The target was a YlbF family regulator from Bacillota, possibly just one domain of it: MKKMTIIEKAHELGEMIKASKEMEALSLAEKVQQEDSDAQQLIADFNIKRLNLAREIQGGKISEEEAIKKNNEAFSEMVEKSESIKKYVEAKKQFDNLVNSVNNVINIYIMGEQQGCTHNCSTCGGCH

The starting binder was this nanobody, with residues numbered sequentially along each chain: QVQLQESGGGLVQAGGSLRLSCAASGRLFYGDDMGWYRQAPGKERELVATISVGGSTFYADSVRGRFTIARDNAKNTVYLQMNSLNPEDTAVYYCNAQDDGDMYSLAPFYWGQGTQVTVSS

Co-folded model of the target and the binder:
Amino acid sequence: MKKMTIIEKAHELGEMIKASKEMEALSLAEKVQQEDSDAQQLIADFNIKRLNLAREIQGGKISEEEAIKKNNEAFSEMVEKSESIKKYVEAKKQFDNLVNSVNNVINIYIMGEQQGCTHNCSTCGGCH
Amino acid sequence: QVQLQESGGGLVQAGGSLRLSCAASGRLFYGDDMGWYRQAPGKERELVATISVGGSTFYADSVRGRFTIARDNAKNTVYLQMNSLNPEDTAVYYCNAQDDGDMYSLAPFYWGQGTQVTVSS
């Protein structure tokens, strides 16, 4: 049996992720959400609300903690108003869990047995 | 951090065309959902078009059939082709990028500085 290179293995992994049930579900949910005009308007409204919250933090009108609370409330309201958004969020969570699991395995070998940290700004200090 | 740079705005006569570009730099590991919004003087910012990571598009009714959004993931760039422009399209156009995994967070919503589009009659 021929030994594969690191890059060949990475391609194989990518093909498996692309063929996964998680990616299939996400792709379907994404398409449904994109074709749902009410959902697209709700998302736009949410993005504008987030912009306004960021301006209020910068202007000193609210604390970051208050803004996080308002953001979470606005997000929850958006999801409750739209079945296609709700299904997308659920599918995205499952897909992200798969990707995070893959990354954690890779990180075991690069970083050692450490990482419980995610890209959550509140837990590991990393935010992008 | 993601930084967004819009370009391609300007003055154009009614019936004309413009192509806006939005280049993203920084983290685009998976790619973000991208969009164009616009804000006319005295009005609230409004959605123009979005394009998902997978390439699915959405257009506001006011621009459907005239505007086309596209992305080039290799260049981390989204484009807005604007045809058959009329004076009602006059606005500052803003690019937006959003990582869907961060819909709960305030930190990662990304807007450009905007580019002015002016359509003369």

Every structure and binding outcome here came from computation, not experiment.

Taken alone, the first mutant, Gln98→Val in the binder's CDR3, was predicted to bind about as tightly as the starting design, our baseline. Valine gave up a hydrogen bond to the target's Asn47, while binder Asp102 and Tyr104 found contacts with target Arg50 and Val89, perhaps compensating. The baseline stayed.

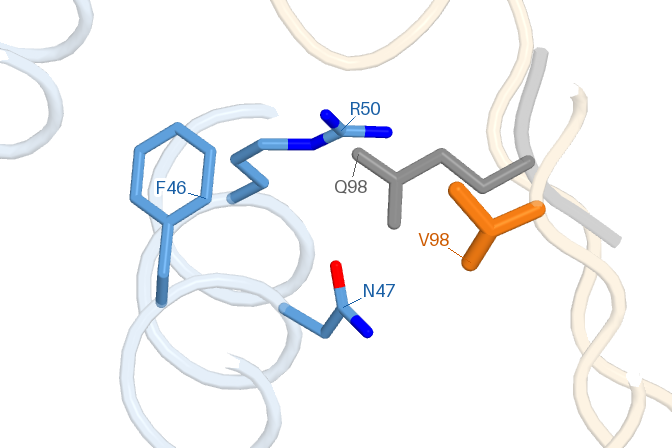
Gln98→Val beside Phe46, Asn47 and Arg50, with the old side chain gray, the new one orange and target residues blue. Throughout, dashed lines are the polar contacts of just the one model drawn; only those that persist from model to model count as bonds in the text.

Next to the baseline, Asp100→Ala, also in CDR3, bound about equally well in the model and was not kept. Aspartate had hydrogen-bonded to the target's Tyr88 and rested against Lys92. Alanine hardly reached either, so those contacts looked dispensable.

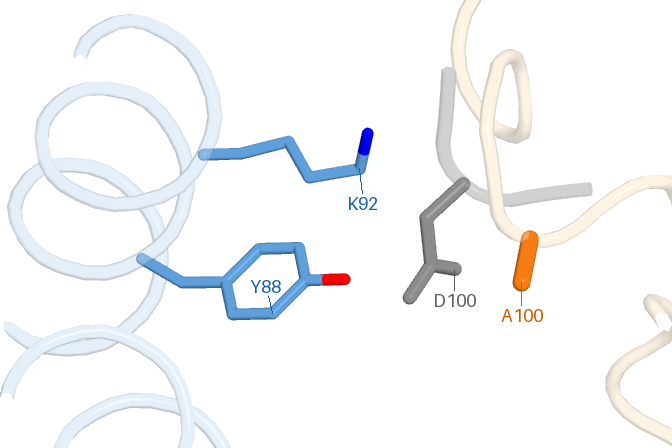
Asp100→Ala beside target Tyr88 and Lys92.

The CDR3 mutant Pro108→Gly was predicted to enhance affinity greatly and became the baseline. Neither residue held a steady contact, but the surrounding loop changed. Binder Gln98 now hydrogen-bonded to target Arg50, Asp100 formed a salt bridge with target Lys92, and Met103 moved from target Phe75 to Lys92. Replacing rigid proline with flexible glycine plausibly let the loop settle better.

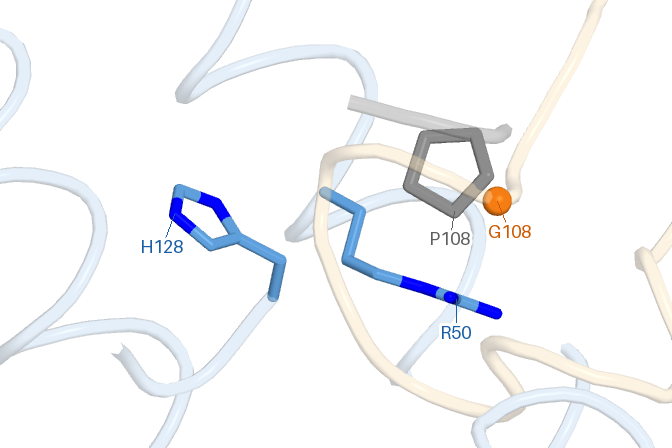
Pro108→Gly with target Arg50 and His128.

With Leu106→Tyr in CDR3, the binder was predicted to underperform the baseline. Leucine had nestled among the target's Arg50, Leu53, Ala67, Ile68 and Asn71. Tyrosine reached Ile57 and hydrogen-bonded to Glu64, but left Arg50, Leu53 and Ala67. The larger ring probably fitted this largely nonpolar patch less well, and leucine stayed.

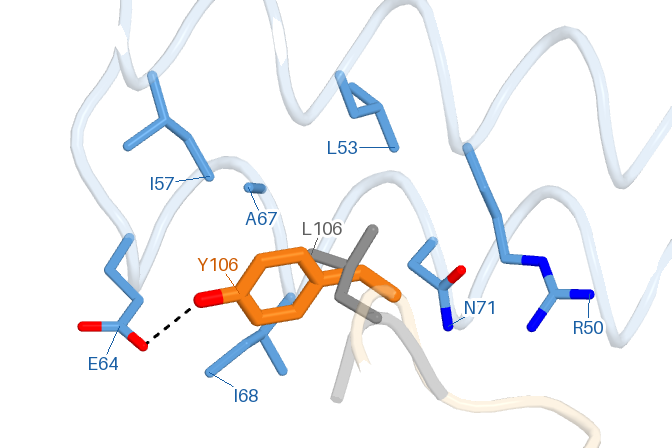
Leu106→Tyr among target Arg50, Leu53, Ile57, Glu64, Ala67, Ile68 and Asn71.

Introduced together into CDR3, Gln98→Lys/Leu106→Asp severely compromised predicted affinity and were dropped. No reliable pose emerged. Lysine may have been repelled by the target's Arg50, or aspartate may have been costly to bury in leucine's place; this mutant could not separate the two.

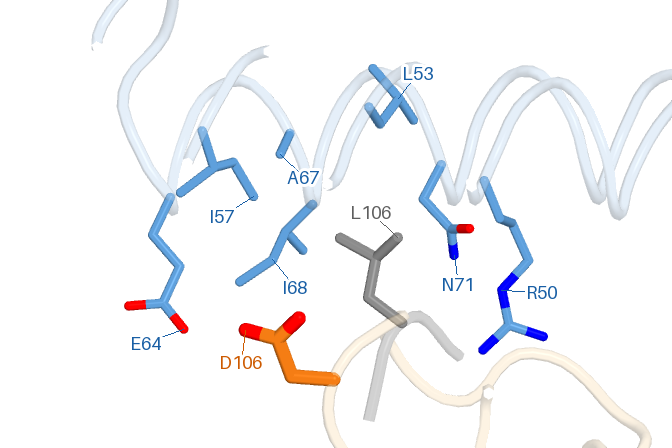
Leu106→Asp with target Leu53, Ala67, Ile68 and Asn71.

Val53→Lys/Phe58→Gln/Asp100→Gln, spanning CDR2 and CDR3, was expected to bind far less tightly than the baseline. Lys53 gained a salt bridge to the target's Glu30, but Gln100 traded the one with Lys92 for a hydrogen bond to Tyr88. Gln58 still met target Ser37 and Gln40, though without a broad aromatic face. No single edit could be blamed, and none was kept.

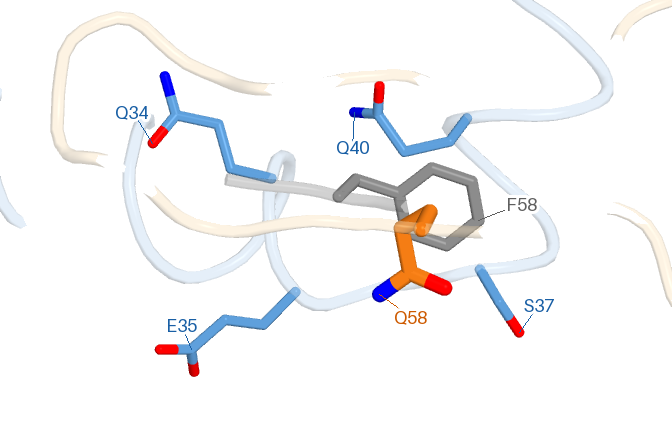
Phe58→Gln beside target Gln34, Ser37 and Gln40.

Compared with the baseline, the CDR2 mutant Ile51→Met/Val53→Leu bound about equally well in the prediction and was set aside. Ile51 had only grazed the target's Gln34, and Val53 had bonded to Glu30 through its backbone. Neither replacement made steady contact, suggesting these side chains contributed little.

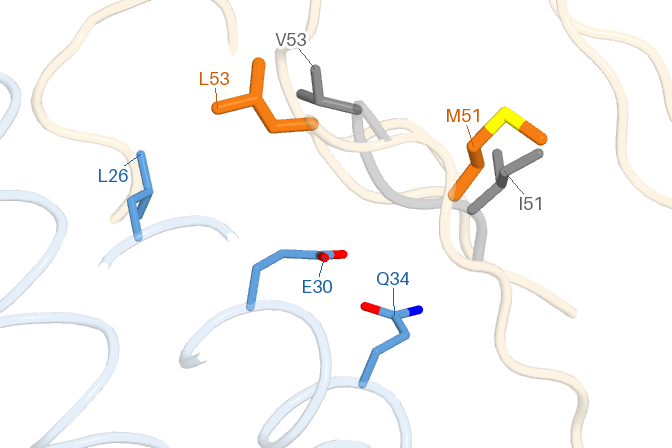
Ile51→Met/Val53→Leu near target Leu26, Glu30 and Gln34.

Ser52→Ile/Phe58→Tyr/Ser105→Gly was computed to preserve affinity, leaving the baseline in place. In CDR2, Ile52 still lay against the target's Glu30 and Gln34, and Tyr58 added Gln34 to its contacts, although Val53 lost its bond to Glu30. In CDR3, Gly105 kept the hydrogen bond to target Arg50, which needed only backbone.

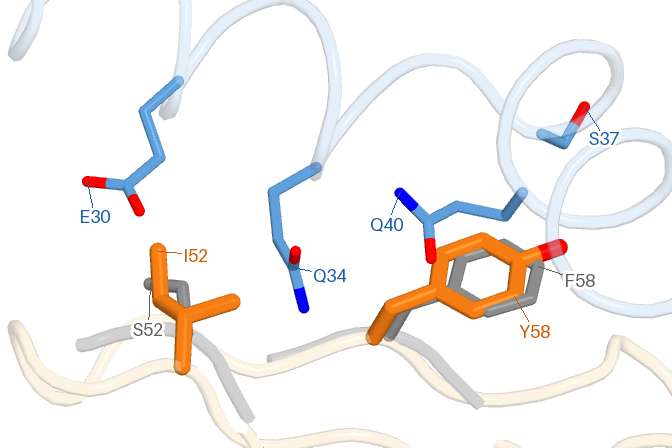
Ser52→Ile/Phe58→Tyr beside target Glu30, Gln34, Ser37 and Gln40.

With Ser56→Ala/Gln98→Arg/Phe109→Arg, the modelled binder underperformed the baseline, and the edits were discarded. Ala56 in CDR2 retained its contacts with the target's Gln34. In CDR3, Arg98 left target Arg50 for Tyr88, while Arg109 bonded to Arg50's backbone but brought like charges together. Binder Asp100 also lost its salt bridge. Added positive charge may have unsettled the loop.

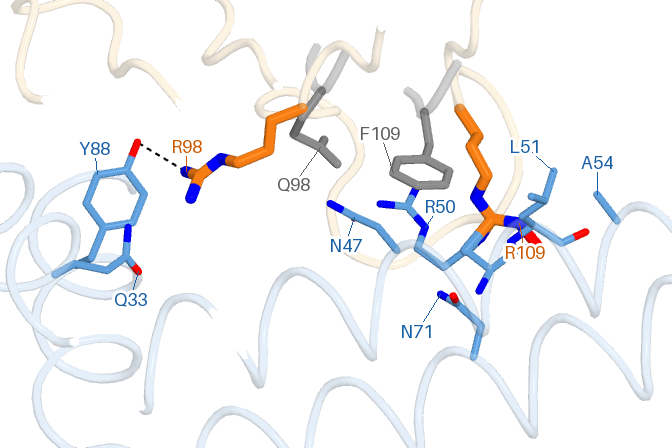
Gln98→Arg/Phe109→Arg near target Asn47, Arg50 and Tyr88.

The combination Ile51→Leu/Phe58→Leu/Tyr104→Glu sharply reduced predicted affinity and was not kept. There was no trustworthy pose to inspect. Tyr104 in CDR3 had packed against the target's Phe46, Phe75 and Met78, a greasy surface likely to suit glutamate poorly. But CDR2 lost its ring at position 58 too, so the cause remained open.

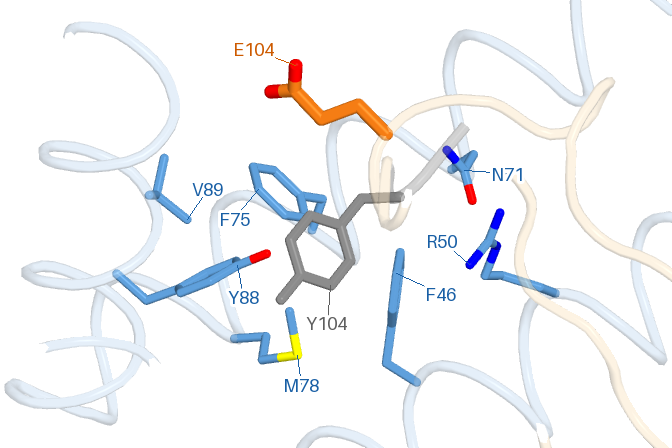
Tyr104→Glu with target Phe46, Phe75 and Met78.

The CDR2 mutant Gly54→Phe/Ser56→Asn was predicted to bind more tightly and became the baseline. Where glycine had scarcely met the target's Glu30, phenylalanine spread across Met23, Leu26, Ser27 and Glu30. Asn56 kept serine's contacts with Gln34 and added a hydrogen bond to Glu30, while Val53 lost its own. Either the extra packing or the new bond could have helped.

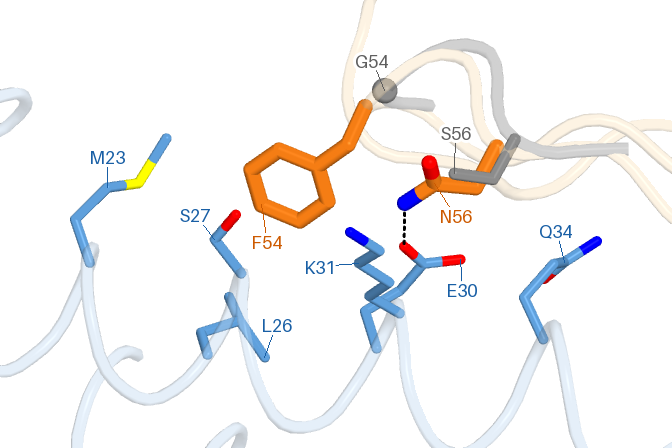
Gly54→Phe/Ser56→Asn beside target Met23, Leu26, Ser27, Glu30 and Gln34.

Against this baseline, Ser105→Ala bound about equally well in the model and was not adopted. The backbone hydrogen bond to the target's Arg50 survived, so serine's hydroxyl seemed unnecessary.

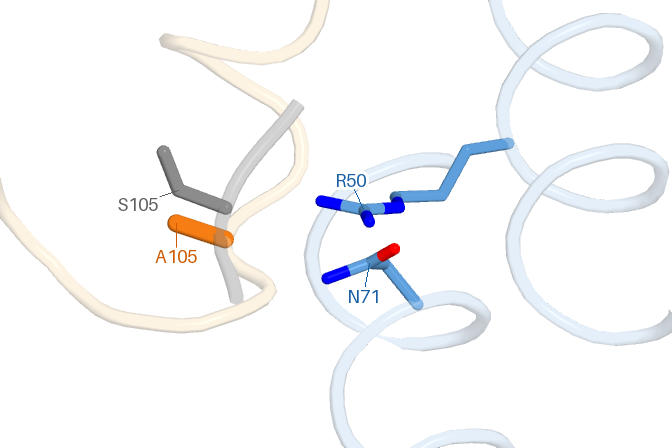
Ser105→Ala near target Arg50 and Asn71.

Phe58→Tyr/Ser105→Ala also came out as affinity-preserving in the calculation, and the baseline held. Tyrosine slipped off the target's Gln34 but stayed on Ser37 and Gln40, and Ala105 again bonded to Arg50. Either ring appeared acceptable at position 58.

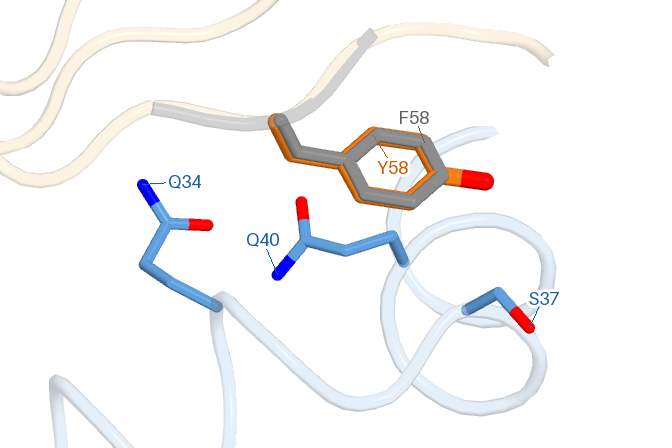
Phe58→Tyr beside target Gln34, Ser37 and Gln40.

With Phe54→Arg, the binder was predicted to perform like the baseline, so phenylalanine stayed. Arginine gave up the target's Met23 and Ser27, but still lay along Leu26 and formed a salt bridge with Glu30. Charge pairing apparently made up for lost packing.

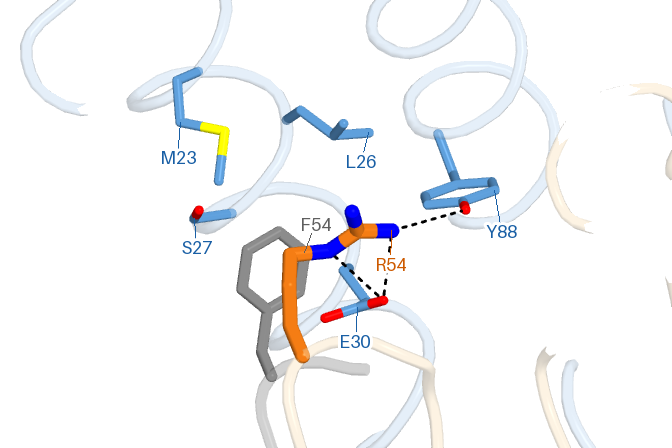
Phe54→Arg beside target Met23, Leu26, Ser27 and Glu30.

Introduced together, Ser52→Thr/Phe58→Tyr/Phe109→Ala improved predicted affinity and gave a new baseline. Thr52 kept the hydrogen bond to the target's Glu30 and added packing on Gln34, while Tyr58 matched phenylalanine's contacts. Ala109 largely withdrew from target Asn47 and Arg50, and binder Gln98 gained a hydrogen bond to Asn47. Tyrosine had made little difference earlier, hinting at threonine or the room left by alanine, though neither was tested alone.

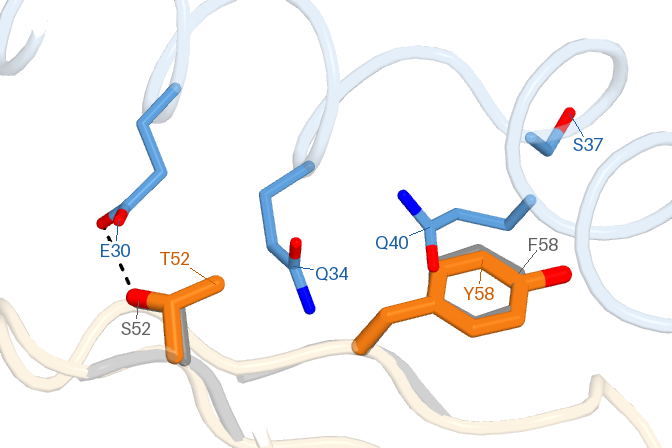
Ser52→Thr/Phe58→Tyr beside target Glu30, Gln34, Ser37 and Gln40.

Thr57→Ser/Tyr58→Leu/Ser105→Asn was expected to bind much less tightly than the baseline and was dropped. With no dependable pose, contacts could not explain why. Still, every mutant lacking a ring at binder position 58 had fared far worse, always alongside other edits, suggesting that the target's Gln34, Ser37 and Gln40 preferred an aromatic partner.

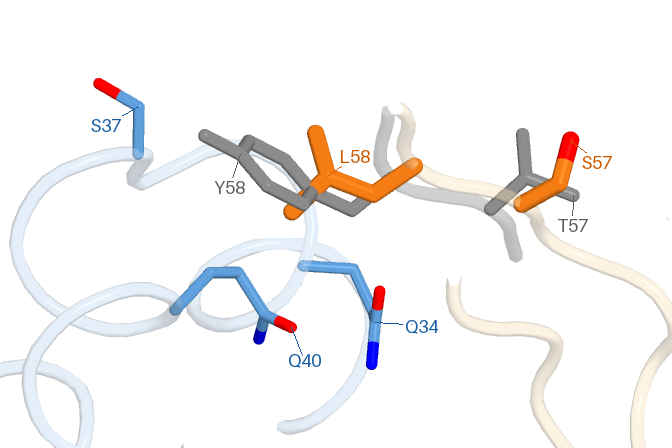
Thr57→Ser/Tyr58→Leu near target Gln34, Ser37 and Gln40.

Next to the baseline, Gly101→Arg in CDR3 bound about equally well in the prediction and was not kept. Neither residue steadily touched the target, which probably explained the tolerance.

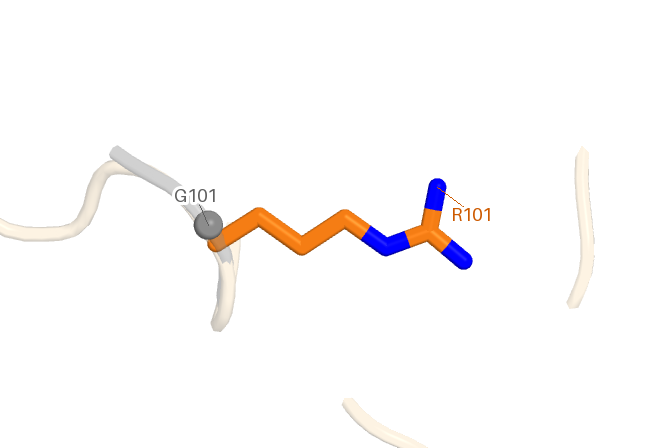
Gly101→Arg, with no target residue close enough to draw.

Asp100→Gln was predicted to preserve affinity and left the baseline unchanged. Glutamine lost the salt bridge to the target's Lys92 but kept the backbone hydrogen bond. That charge pair therefore seemed optional, and its loss was unlikely to explain the earlier setbacks by itself.

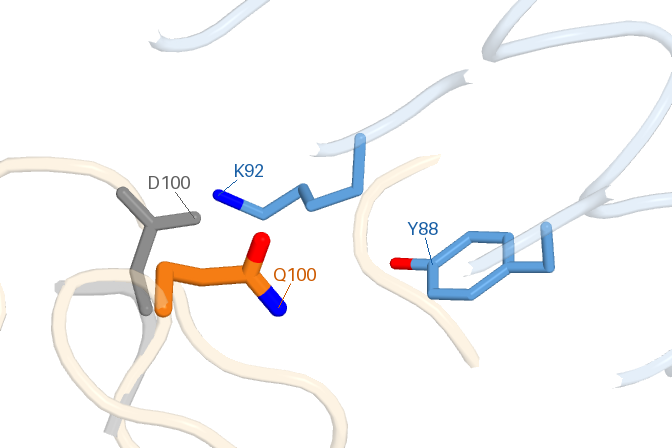
Asp100→Gln beside target Tyr88 and Lys92.

The best design thus carried Ser52→Thr/Gly54→Phe/Ser56→Asn/Phe58→Tyr/Pro108→Gly/Phe109→Ala. It had a confidently modelled interface and was predicted to bind far better than the start.

Its sequence was: QVQLQESGGGLVQAGGSLRLSCAASGRLFYGDDMGWYRQAPGKERELVATITVFGNTYYADSVRGRFTIARDNAKNTVYLQMNSLNPEDTAVYYCNAQDDGDMYSLAGAYWGQGTQVTVSS

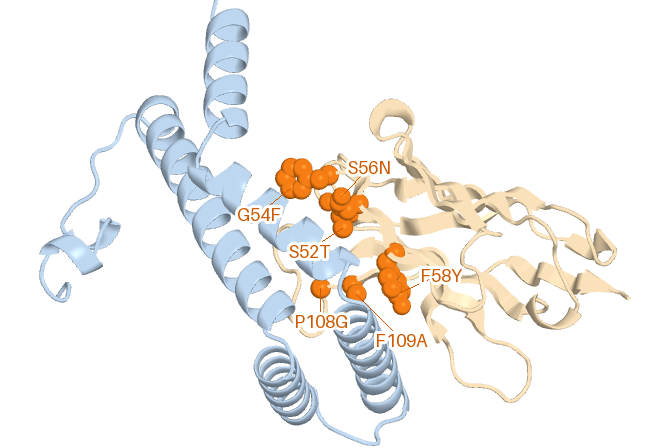
The final complex, with the target pale blue, the binder pale orange and side chains changed from the start as orange spheres.

So what did this target want? In CDR3, the predictions favored glycine over proline at 108, the clearest single gain, apparently through its effect on the loop. They favored leucine at 106 against target Leu53, Ala67 and Asn71. The best design also retained Tyr104 on target Phe75 and Val89, and Gln98 bonding to Asn47 and Arg50, although valine had been tolerated there early on. Positions 100 and 101 were permissive, and 105 accepted glycine, alanine or serine.

In CDR2, the predictions favored phenylalanine or arginine at 54 over target Leu26 and Glu30, hydrogen-bonding side chains at 52 and 56 facing Glu30, and an aromatic ring at 58. Framework Tyr37, Arg45, Leu47 and Trp111, never edited, covered the target's Ala44, Asn47, Ile48 and Leu51.

The predictions argued against tyrosine at 106. More tentatively, since these edits came only in combinations, they argued against acidic residues at 104 or 106, positive charge at 98 or 109 near the target's Arg50, and giving up the ring at 58.